# Fitting an antibody to the aromatic and charged face of CspA

A surface that mixes exposed aromatic rings with charged side chains poses an awkward chemical problem. A binder has to cover the rings closely without stranding nearby charges away from water or a partner. The target here, cold shock protein CspA from Alphaproteobacteria, presents such a surface across its strands and adjoining loops.

Target sequence: MATGTVKWFNRAKGYGFIEPEDGSKDAFVHISAVQNAGMETLDEGQKIQYDLVEGANGKSSAENIVDQGSGGDAPVAAPTEAPADDAGDGDDAVDAEEE

Starting antibody Fv, heavy and light variable domains: VH: QVQLVQSGAEVKKPGSSVKVSCKASGYIFDDFEVHWVRQAPGQGLEWIGYILIARQIKEYNQKFKDKATITADESTNTAYMELSSLRSEDTAVYYCARAGGTFTYWGQGTLVTVSS VL: DIQMTQSPSTLSASVGDRVTITCSASSSINGLHWYQQKPGKAPKLLIYTKRPLRSGVPARFSGSGSGTEFTLTISSLQPDDFATYYCHQDDSIPETFGQGTKVEVK

Modelled complex:
């Protein structure tokens, strides 16, 4: 199984791409694989495990998706991407940047 | 270095068709979407549709569903857009763009002029 | 269809000015992108919101906003920044652009 971070997923298009943790090329994921894993969509930045499965055309797709959840990592976000004055929990990275 | 090179300008009569090509060159190591965007003289940008040929996926702006046909030849790394039943209001620069989430690389544009 | 409305349509500014362009979406979107276009040239990607600036884009460009309201800010306008700017949403099909904001010399 590979691990990666959802780069983007577009529910209107019905697919997206995963940025692999090992730095290899982005992995294609179809919404059917997401639904088979019991999810309705993937969120940008979501960590997942998956298998790369080669299809008949020689192109690989992410299958057997497992949400890699909070496997024991404490979510203490003190990165420097936001101004240091407001330390939100990182669930909403909007509007508050102006300072 | 990824480049998108489009076919040259076209002058067409109303009612005819035109096929614009968009050849990708350079290093490509991901699946990519090729989008088509038009810009009428002095106007803004208008999205037409896209193709992801490796996955056999196409989507069109409904406005262009009966006007544009987007195809690609995977073996030559070339996308195509055919415009049918041309009218004067189809006069525009037509761009192809490669998306890896957003439009990072653009072709130089192809001017299609429709006049009698 | 999600309509994207930019404001202002035209803006006169001097080198060194702080420039702010807004983009309003007709319904909530998760992300929005900004392009720069100069006459006779293809658009160039500058910014995607909720993501770091693309490599090779000067630090004076920044994007902000969420929901239906988004802004592009140029902190200190340079001669190379006189151009037309477009916002773009790809969260819904059809993808749509704002009508453009021309930034011109005062």
């Amino acid at each position: 199984m590979a691990t990666g971070t959802v780069k983007w997923f577009n529910r209107a298009k019905g697919y997206g791409f995963i940025e692999p943790e090992d730095g290899s090329k982005d992995a294609f994921v179809h919404i059917s694989a997401v639904q088979n894993a019991g999810m309705e969509t993937l969120d940008e930045g979501q960590k997942i495990q998956y298998d790369l499965v080669e299809g008949a055309n020689g192109k690989s797709s992410a299958e057997n998706i497992v949400d890699q959840g909070s496997g024991g990592d404490a979510p203490v976000a003190a990165p420097t991407e936001a101004p240091a004055d407001d330390a939100g929990d990182g669930d909403d990275a909007v509007d508050a940047e102006e300072e | 270095q990824v480049q998108l090179v489009q076919s040259g300008a076209e002058v067409k009569k109303p009612g005819s068709s035109v096929k614009v090509s968009c050849k990708a060159s350079g290093y490509i190591f991901d699946d990519f979407e090729v989008h088509w965007v038009r810009q009428a003289p002095g106007q803004g940008l208008e999205w037409i549709g896209y193709i992801l040929i490796a996955r056999q996926i196409k989507e069109y702006n409904q406005k262009f569903k009966d006007k544009a046909t987007i195809t690609a030849d995977e073996s030559t790394n070339t996308a195509y857009m055919e415009l049918s039943s041309l009218r004067s209001e189809d006069t525009a620069v037509y761009y192809c763009a490669r998306a890896g989430g957003t439009f990072t690389y653009w072709g130089q544009g192809t001017l299609v002029t429709v006049s009698s | 269809d999600i309509q994207m409305t930019q404001s202002p349509s035209t803006l006169s500014a001097s080198v060194g000015d702080r420039v702010t362009i807004t983009c309003s979406a007709s319904s909530s979107i998760n992300g929005l992108h900004w392009y720069q276009q100069k006459p006779g040239k293809a658009p160039k990607l500058l910014i995607y919101t909720k993501r770091p600036l693309r490599s090779g884009v000067p630090a004076r460009f920044s994007g902000s906003g969420s929901g239906t309201e988004f802004t592009l800010t140029i902190s200190s306008l340079q001669p190379d920044d006189f151009a037309t700017y477009y916002c773009h949403q790809d969260d819904s099909i059809p993808e749509t652009f704002g009508q453009g904001t021309k930034v011109e010399v005062k």

All structures and changes in binding described here are predictions, not measurements. Numbering runs sequentially along each chain, without an antibody numbering scheme. Antibody residues are labelled heavy or light.

In the starting model, heavy E33, Y50, L52 and I57 gather around target Y15, while heavy D31 and R55 lie against target F17 and F28, respectively. Salt bridges join heavy E33 and light E95 to target K13, heavy E74 to target K59, and light R51 to target E44. Each variant is compared with the baseline, the best design up to that point.

## 1. Heavy D30H

What happens when histidine replaces this aspartate in CDR-H1?

Result: The substitution is predicted to diminish binding, so the baseline stays. Both side chains only graze target K25, and the pose shifts. Giving up a negative charge near a lysine may cost some attraction, but such faint contacts do not settle the cause.

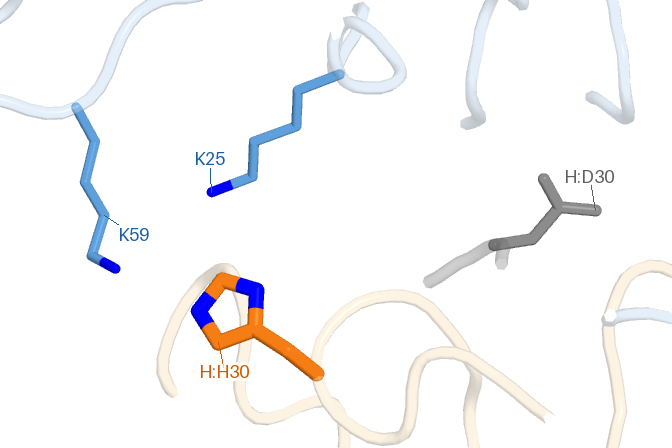
Heavy D30H near target K25 and K59, with the old binder laid onto the new pose; in the close-ups, the old side chain is gray, the new one orange and target residues blue. Only one of the repeated predictions is pictured each time, with dashes for its possible hydrogen bonds; the discussion ignores those that don't recur across predictions.

## 2. Heavy L52I

How does isoleucine compare with its isomer leucine in CDR-H2?

Result: Binding is predicted to diminish, and leucine is retained. Either residue rests against target Y15, but the variant adopts a different pose. Isoleucine branches closer to the backbone, which may make the same greasy bulk harder to fit beside the ring.

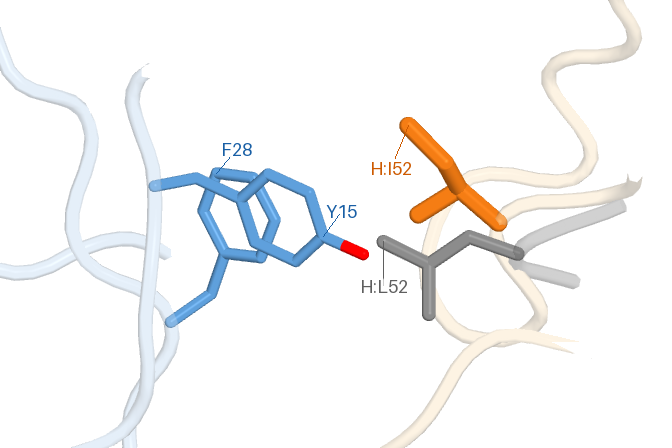
Heavy L52I with target Y15 and F28, the old binder laid onto the new pose.

## 3. Heavy G100D / light P52K

What comes of adding an acid to CDR-H3 and a base to CDR-L2 together?

Result: The pair is predicted to boost binding, and both substitutions enter the baseline. Heavy G100 only brushes target W8, whereas aspartate forms a salt bridge with target K7, though it also lies near the like charge of target D26. Light P52 has no lasting contact, whereas lysine forms a salt bridge with target E44.

The pose shifts. Better charge matching probably outweighs the nearby repulsion, but neither substitution can be credited alone.

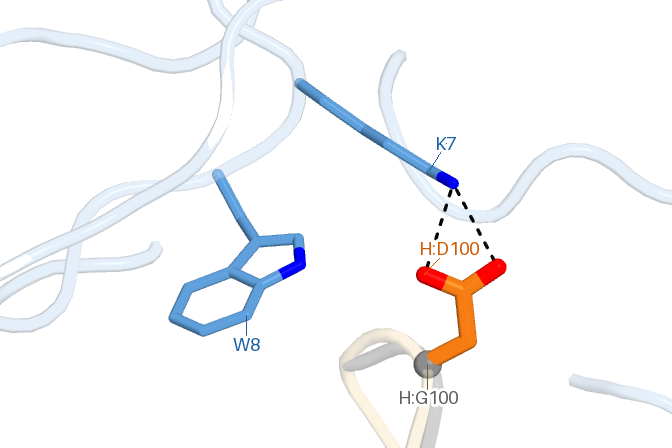
Heavy G100D with target K7 and W8, the old binder laid onto the new pose.

## 4. Heavy Y50W

What does a larger aromatic ring do at this CDR-H2 position?

Result: Tryptophan is predicted to diminish binding sharply and is dropped. The tyrosine lies against target K13 and Y15 and hydrogen-bonds to Y15. Tryptophan keeps only the packing with Y15. As the pose shifts, heavy I57 also loses touch with target Y15, and the salt bridge from light K52 to target E44 breaks. The likely problem is a bulkier ring that lacks tyrosine's well-placed hydroxyl.

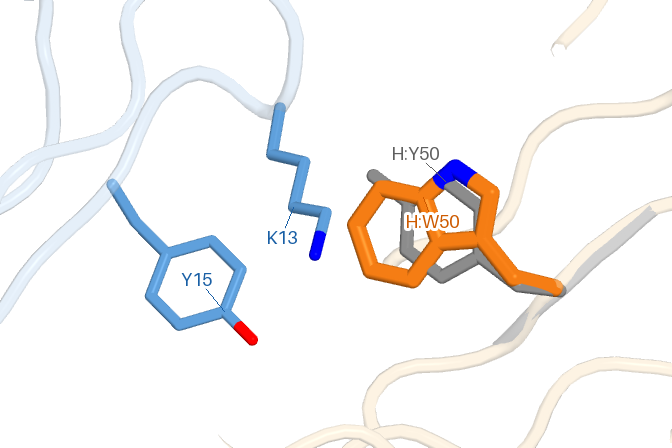
Heavy Y50W with target K13 and Y15, the old binder laid onto the new pose.

## 5. Heavy R55T

How does a short, neutral side chain fare in place of this CDR-H2 arginine?

Result: The variant is predicted to diminish binding greatly, leaving the baseline as it is. Arginine lies across target F28 and hydrogen-bonds to target S61 and the backbone of target S60. With threonine, no reliable pose emerges, so its contacts cannot be described. It may simply be too short to cover the ring and reach the backbone beyond.

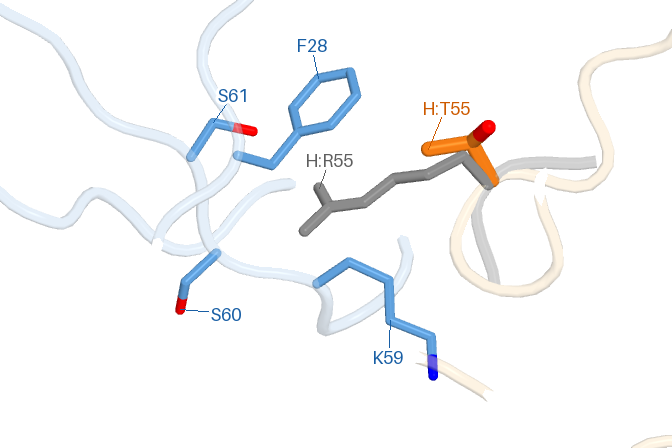
Heavy R55T laid onto the earlier design's pose, with target F28, K59, S60 and S61.

## 6. Heavy E33V / light R54Y

What follows when valine in CDR-H1 and tyrosine in CDR-L2 replace charged residues?

Result: Together they are predicted to diminish binding severely, and neither is kept. Heavy E33 nestles against target K13 and Y15, forming a salt bridge with the lysine and a hydrogen bond with the tyrosine. Light R54 has no persistent contact. The variant's pose is too uncertain to interpret. Valine, which can make neither polar interaction, is the likelier cause, although this pair does not isolate it.

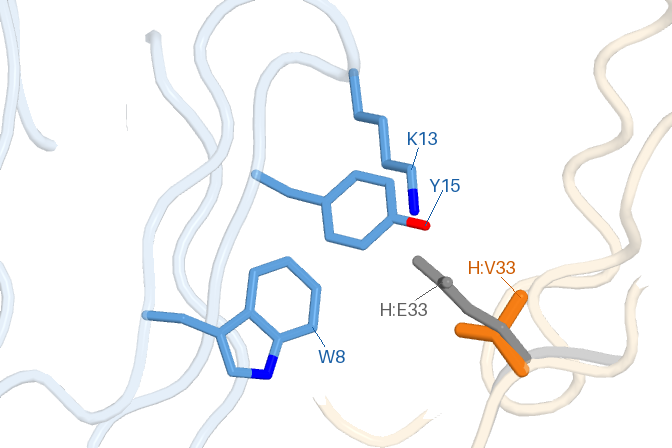
Heavy E33V laid onto the earlier design's pose, with target W8, K13 and Y15.

## 7. Light S55W

What is the effect of a bulky tryptophan at this CDR-L2 serine?

Result: Predicted binding is about the same, and serine stays. It has no regular target contact, and in the shifted pose tryptophan merely skims target D91, in the acidic tail. A large ring presumably gains little without a surface to settle against.

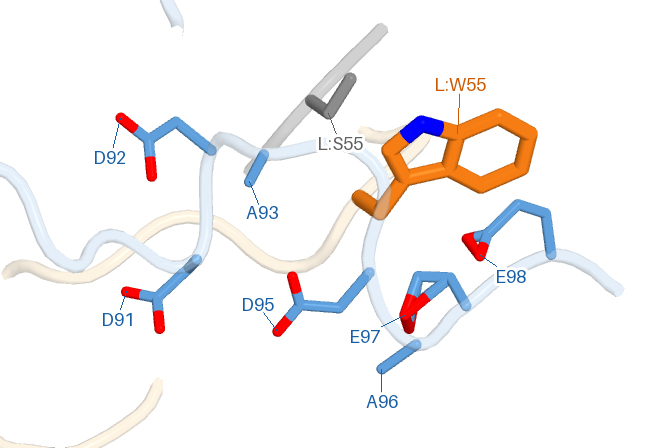
Light S55W with target tail residues D91, D92, A93, D95, A96, E97 and E98.

## 8. Heavy E33D

What happens if this CDR-H1 acid is shortened by one methylene?

Result: Aspartate is predicted to diminish binding, so glutamate remains. The shorter acid keeps the salt bridge to target K13 and still packs against and hydrogen-bonds to target Y15, but it no longer packs along K13. The pose shifts and heavy Y50 loses its hydrogen bond to target Y15, while heavy D100 moves away from the like charge of target D26.

Even with that repulsion eased, the shorter reach seems to compromise the network around target Y15.

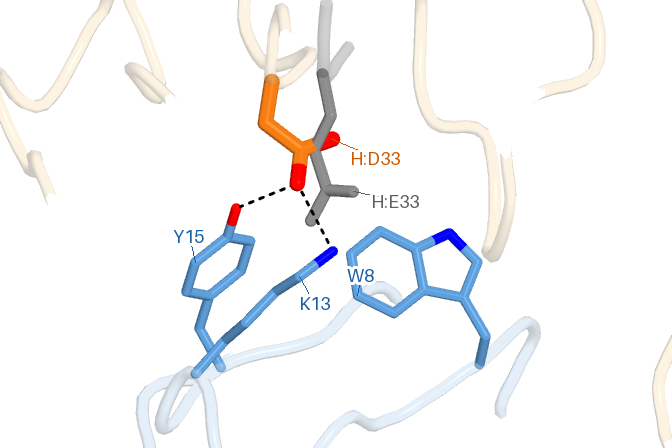
Heavy E33D with target W8, K13 and Y15.

## 9. Heavy G101P

How does rigid proline compare with flexible glycine in CDR-H3?

Result: Binding is predicted to be essentially unchanged, and proline is not adopted. Glycine scarcely meets target W8, whereas proline sits against it. The pose shifts, also bringing heavy A54 against target K59. The contacts do not explain why this extra packing brings no clear gain.

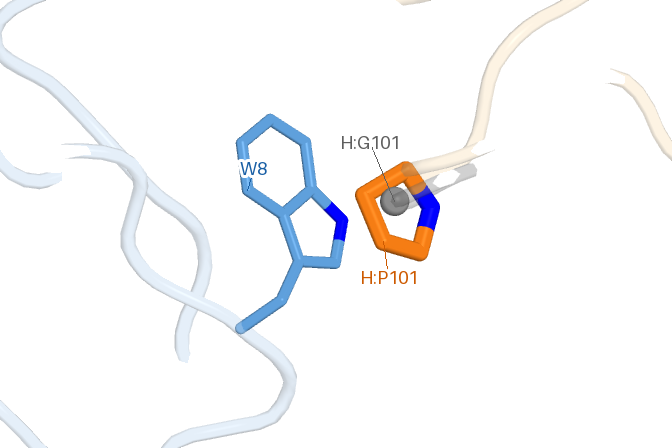
Heavy G101P with target W8.

## 10. Heavy E33S

What does a small hydroxyl side chain do in place of the CDR-H1 glutamate?

Result: Serine is predicted to diminish binding greatly and is set aside. Glutamate engages both target K13 and Y15, but the serine variant cannot be placed with confidence. Along with the aspartate and valine variants, this suggests a need for both negative charge and length. Polarity alone appears insufficient.

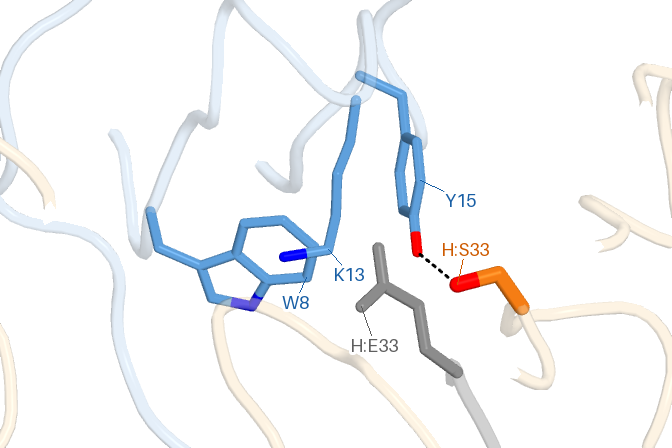
Heavy E33S with target W8, K13 and Y15.

## 11. Light I93F

What happens when an aromatic ring replaces this CDR-L3 isoleucine?

Result: Phenylalanine is predicted to boost binding and joins the baseline. Isoleucine makes only glancing contact with target A12, while the ring lies against both A12 and K13. The pose shifts, and light E95 loses its salt bridge to target K13.

Lysine has a hydrocarbon stem beneath its charged tip. Covering that stem and the neighbouring alanine plausibly repays the lost bridge.

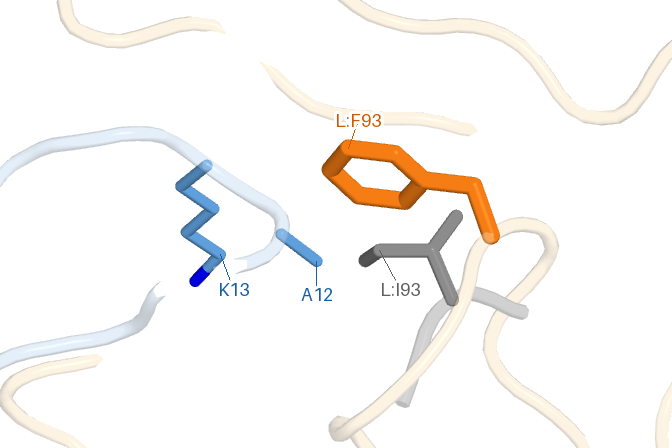
Light I93F with target A12 and K13.

## 12. Heavy L52V

How does a smaller hydrophobic residue fare at this CDR-H2 leucine?

Result: Valine is predicted to diminish binding steeply, and the baseline keeps leucine. In this baseline, leucine contacts target Y15, F17 and F28. Valine yields no dependable pose. It shares isoleucine's early branch and is smaller still, so both variants suggest that leucine's shape and reach suit this aromatic cluster.

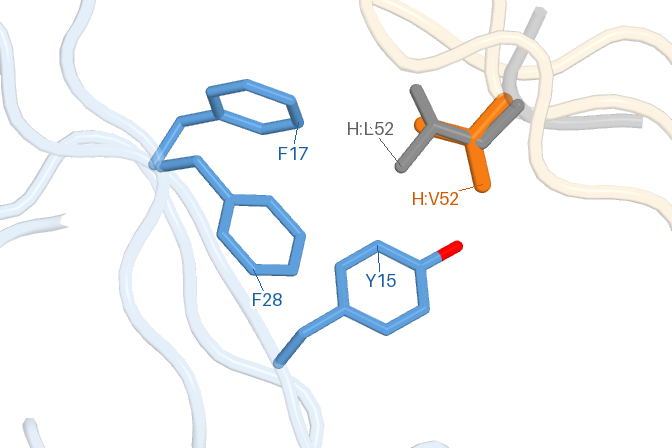
Heavy L52V with target Y15, F17 and F28.

## 13. Light R54L

What comes of exchanging this CDR-L2 arginine for leucine?

Result: Predicted binding hardly changes, so arginine is left in place. The pose shifts, but neither residue makes sustained contact with the target. This fits the suspicion that heavy E33V drives the loss in variant 6, although tyrosine at light position 54 is not tested alone.

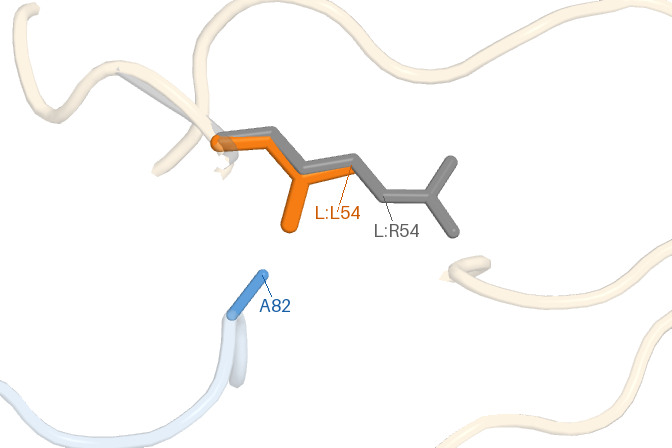
Light R54L with target A82, the old binder laid onto the new pose.

## 14. Heavy R55K / light E95Y

What is the combined effect of lysine in CDR-H2 and tyrosine in CDR-L3?

Result: The combination is predicted to diminish binding substantially, and neither substitution is carried forward. Like arginine, heavy K55 contacts target F28 and hydrogen-bonds to the backbone of target S60. It adds packing with target K59 and a hydrogen bond to target S61. Light Y95 rests against target K13, which the glutamate only brushes.

Elsewhere in the shifted pose, heavy D30 loses a salt bridge to target K25, and heavy D31 and E33 stop packing against target F17 and Y15, respectively. These losses may outweigh the local gains, but the blame cannot be assigned to either substitution.

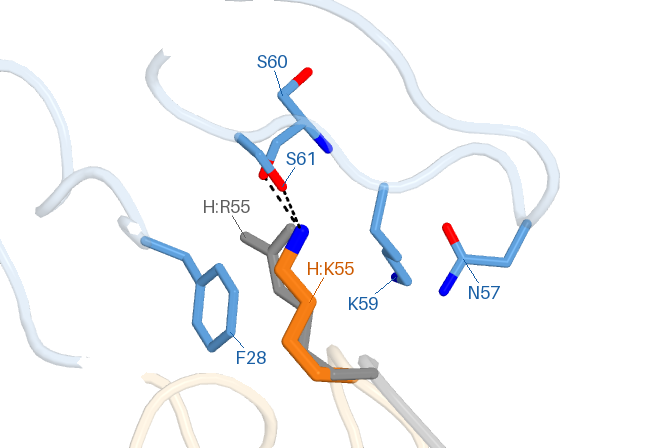
Heavy R55K with target F28, N57, K59, S60 and S61.

## 15. Heavy R55Y

How does tyrosine compare with arginine at this CDR-H2 position?

Result: This substitution is predicted to boost binding and becomes part of the baseline. Tyrosine preserves the contact with target F28 and the hydrogen bond to the target S60 backbone, and adds packing against target K59. The pose shifts, and light K52 now packs against target E44. Heavy D30 loses its bridge to target K25, heavy D31 leaves target F17, and heavy L52 leaves target F28.

Positive charge is evidently not required here. A neutral ring may sit more comfortably between phenylalanine and lysine while supplying the reach that threonine lacks. Variant 14 makes similar contacts and shares some of these losses, however, so contacts alone do not explain the difference.

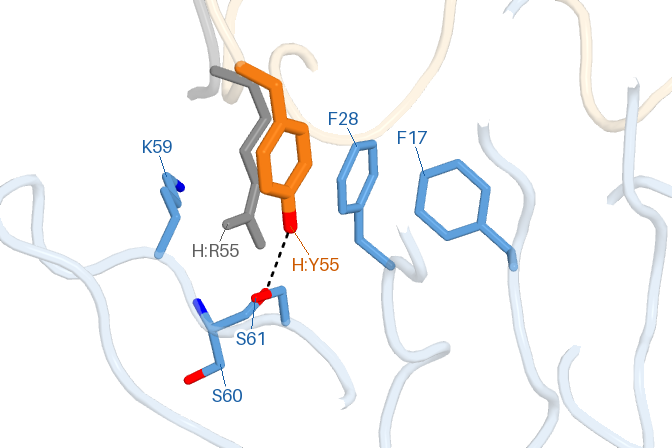
Heavy R55Y with target F17, F28, K59, S60 and S61.

## 16. Heavy I57L

What does moving the side-chain branch do at this CDR-H2 isoleucine?

Result: Binding is predicted to stay roughly level, and isoleucine is kept. Both isomers lie against target Y15 and F28. With a shift in pose, heavy Y50 gains packing against target Y15 and light E95 regains its bridge to target K13, without clear benefit. This position appears less particular about shape than heavy position 52.

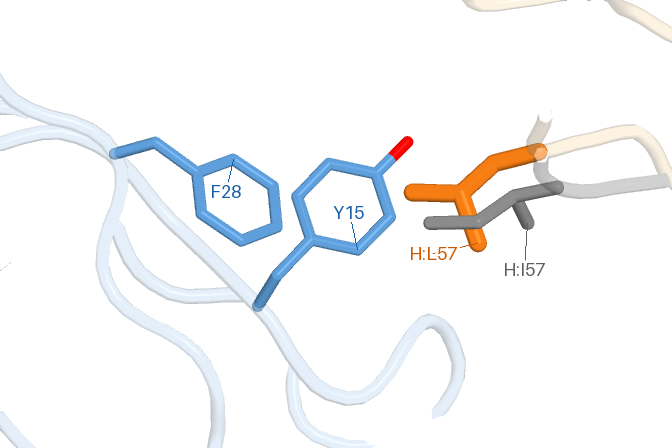
Heavy I57L with target Y15 and F28.

## What this target wants from a binder

The best design is variant 15, carrying heavy G100D/R55Y and light P52K/I93F. Its interface is modelled with confidence, and it is predicted to bind far better than the starting antibody.

Final sequences: VH: QVQLVQSGAEVKKPGSSVKVSCKASGYIFDDFEVHWVRQAPGQGLEWIGYILIAYQIKEYNQKFKDKATITADESTNTAYMELSSLRSEDTAVYYCARADGTFTYWGQGTLVTVSS VL: DIQMTQSPSTLSASVGDRVTITCSASSSINGLHWYQQKPGKAPKLLIYTKRKLRSGVPARFSGSGSGTEFTLTISSLQPDDFATYYCHQDDSFPETFGQGTKVEVK

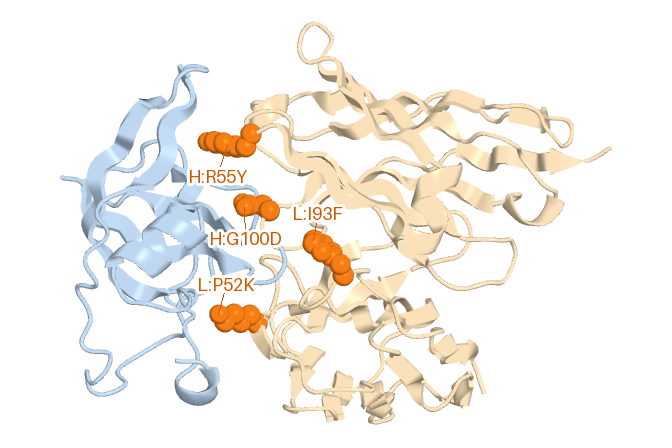
The final complex, with the target pale blue, the binder pale orange and side chains that differ from the start shown as orange spheres.

The predictions favor a closely fitted core around target K13 and Y15. Heavy E33 supplies a long acidic side chain, heavy Y50 a ring with a hydrogen-bonding hydroxyl, and heavy L52 a hydrophobic group branched away from the backbone. Heavy position 57 accepts isoleucine or leucine against target Y15 and F28.

Around that core, they favor aromatic rings with a surface to cover: heavy Y55 against target F28 and K59, with a hydrogen bond to the S60 backbone, and light F93 against target A12 and K13. They also favor complementary charges, with heavy D100 facing target K7 and light K52 facing target E44, tested only as a pair. Heavy D30 and D31 pair with target K59 in the final model, and D31 also with target K25.

The predictions argue against shortening or neutralizing heavy E33, and against tryptophan at heavy 50, early branching at heavy 52, threonine at heavy 55 and histidine at heavy 30. The substitutions tried alone at light 54 and 55, which have little target contact, offer no predicted gain.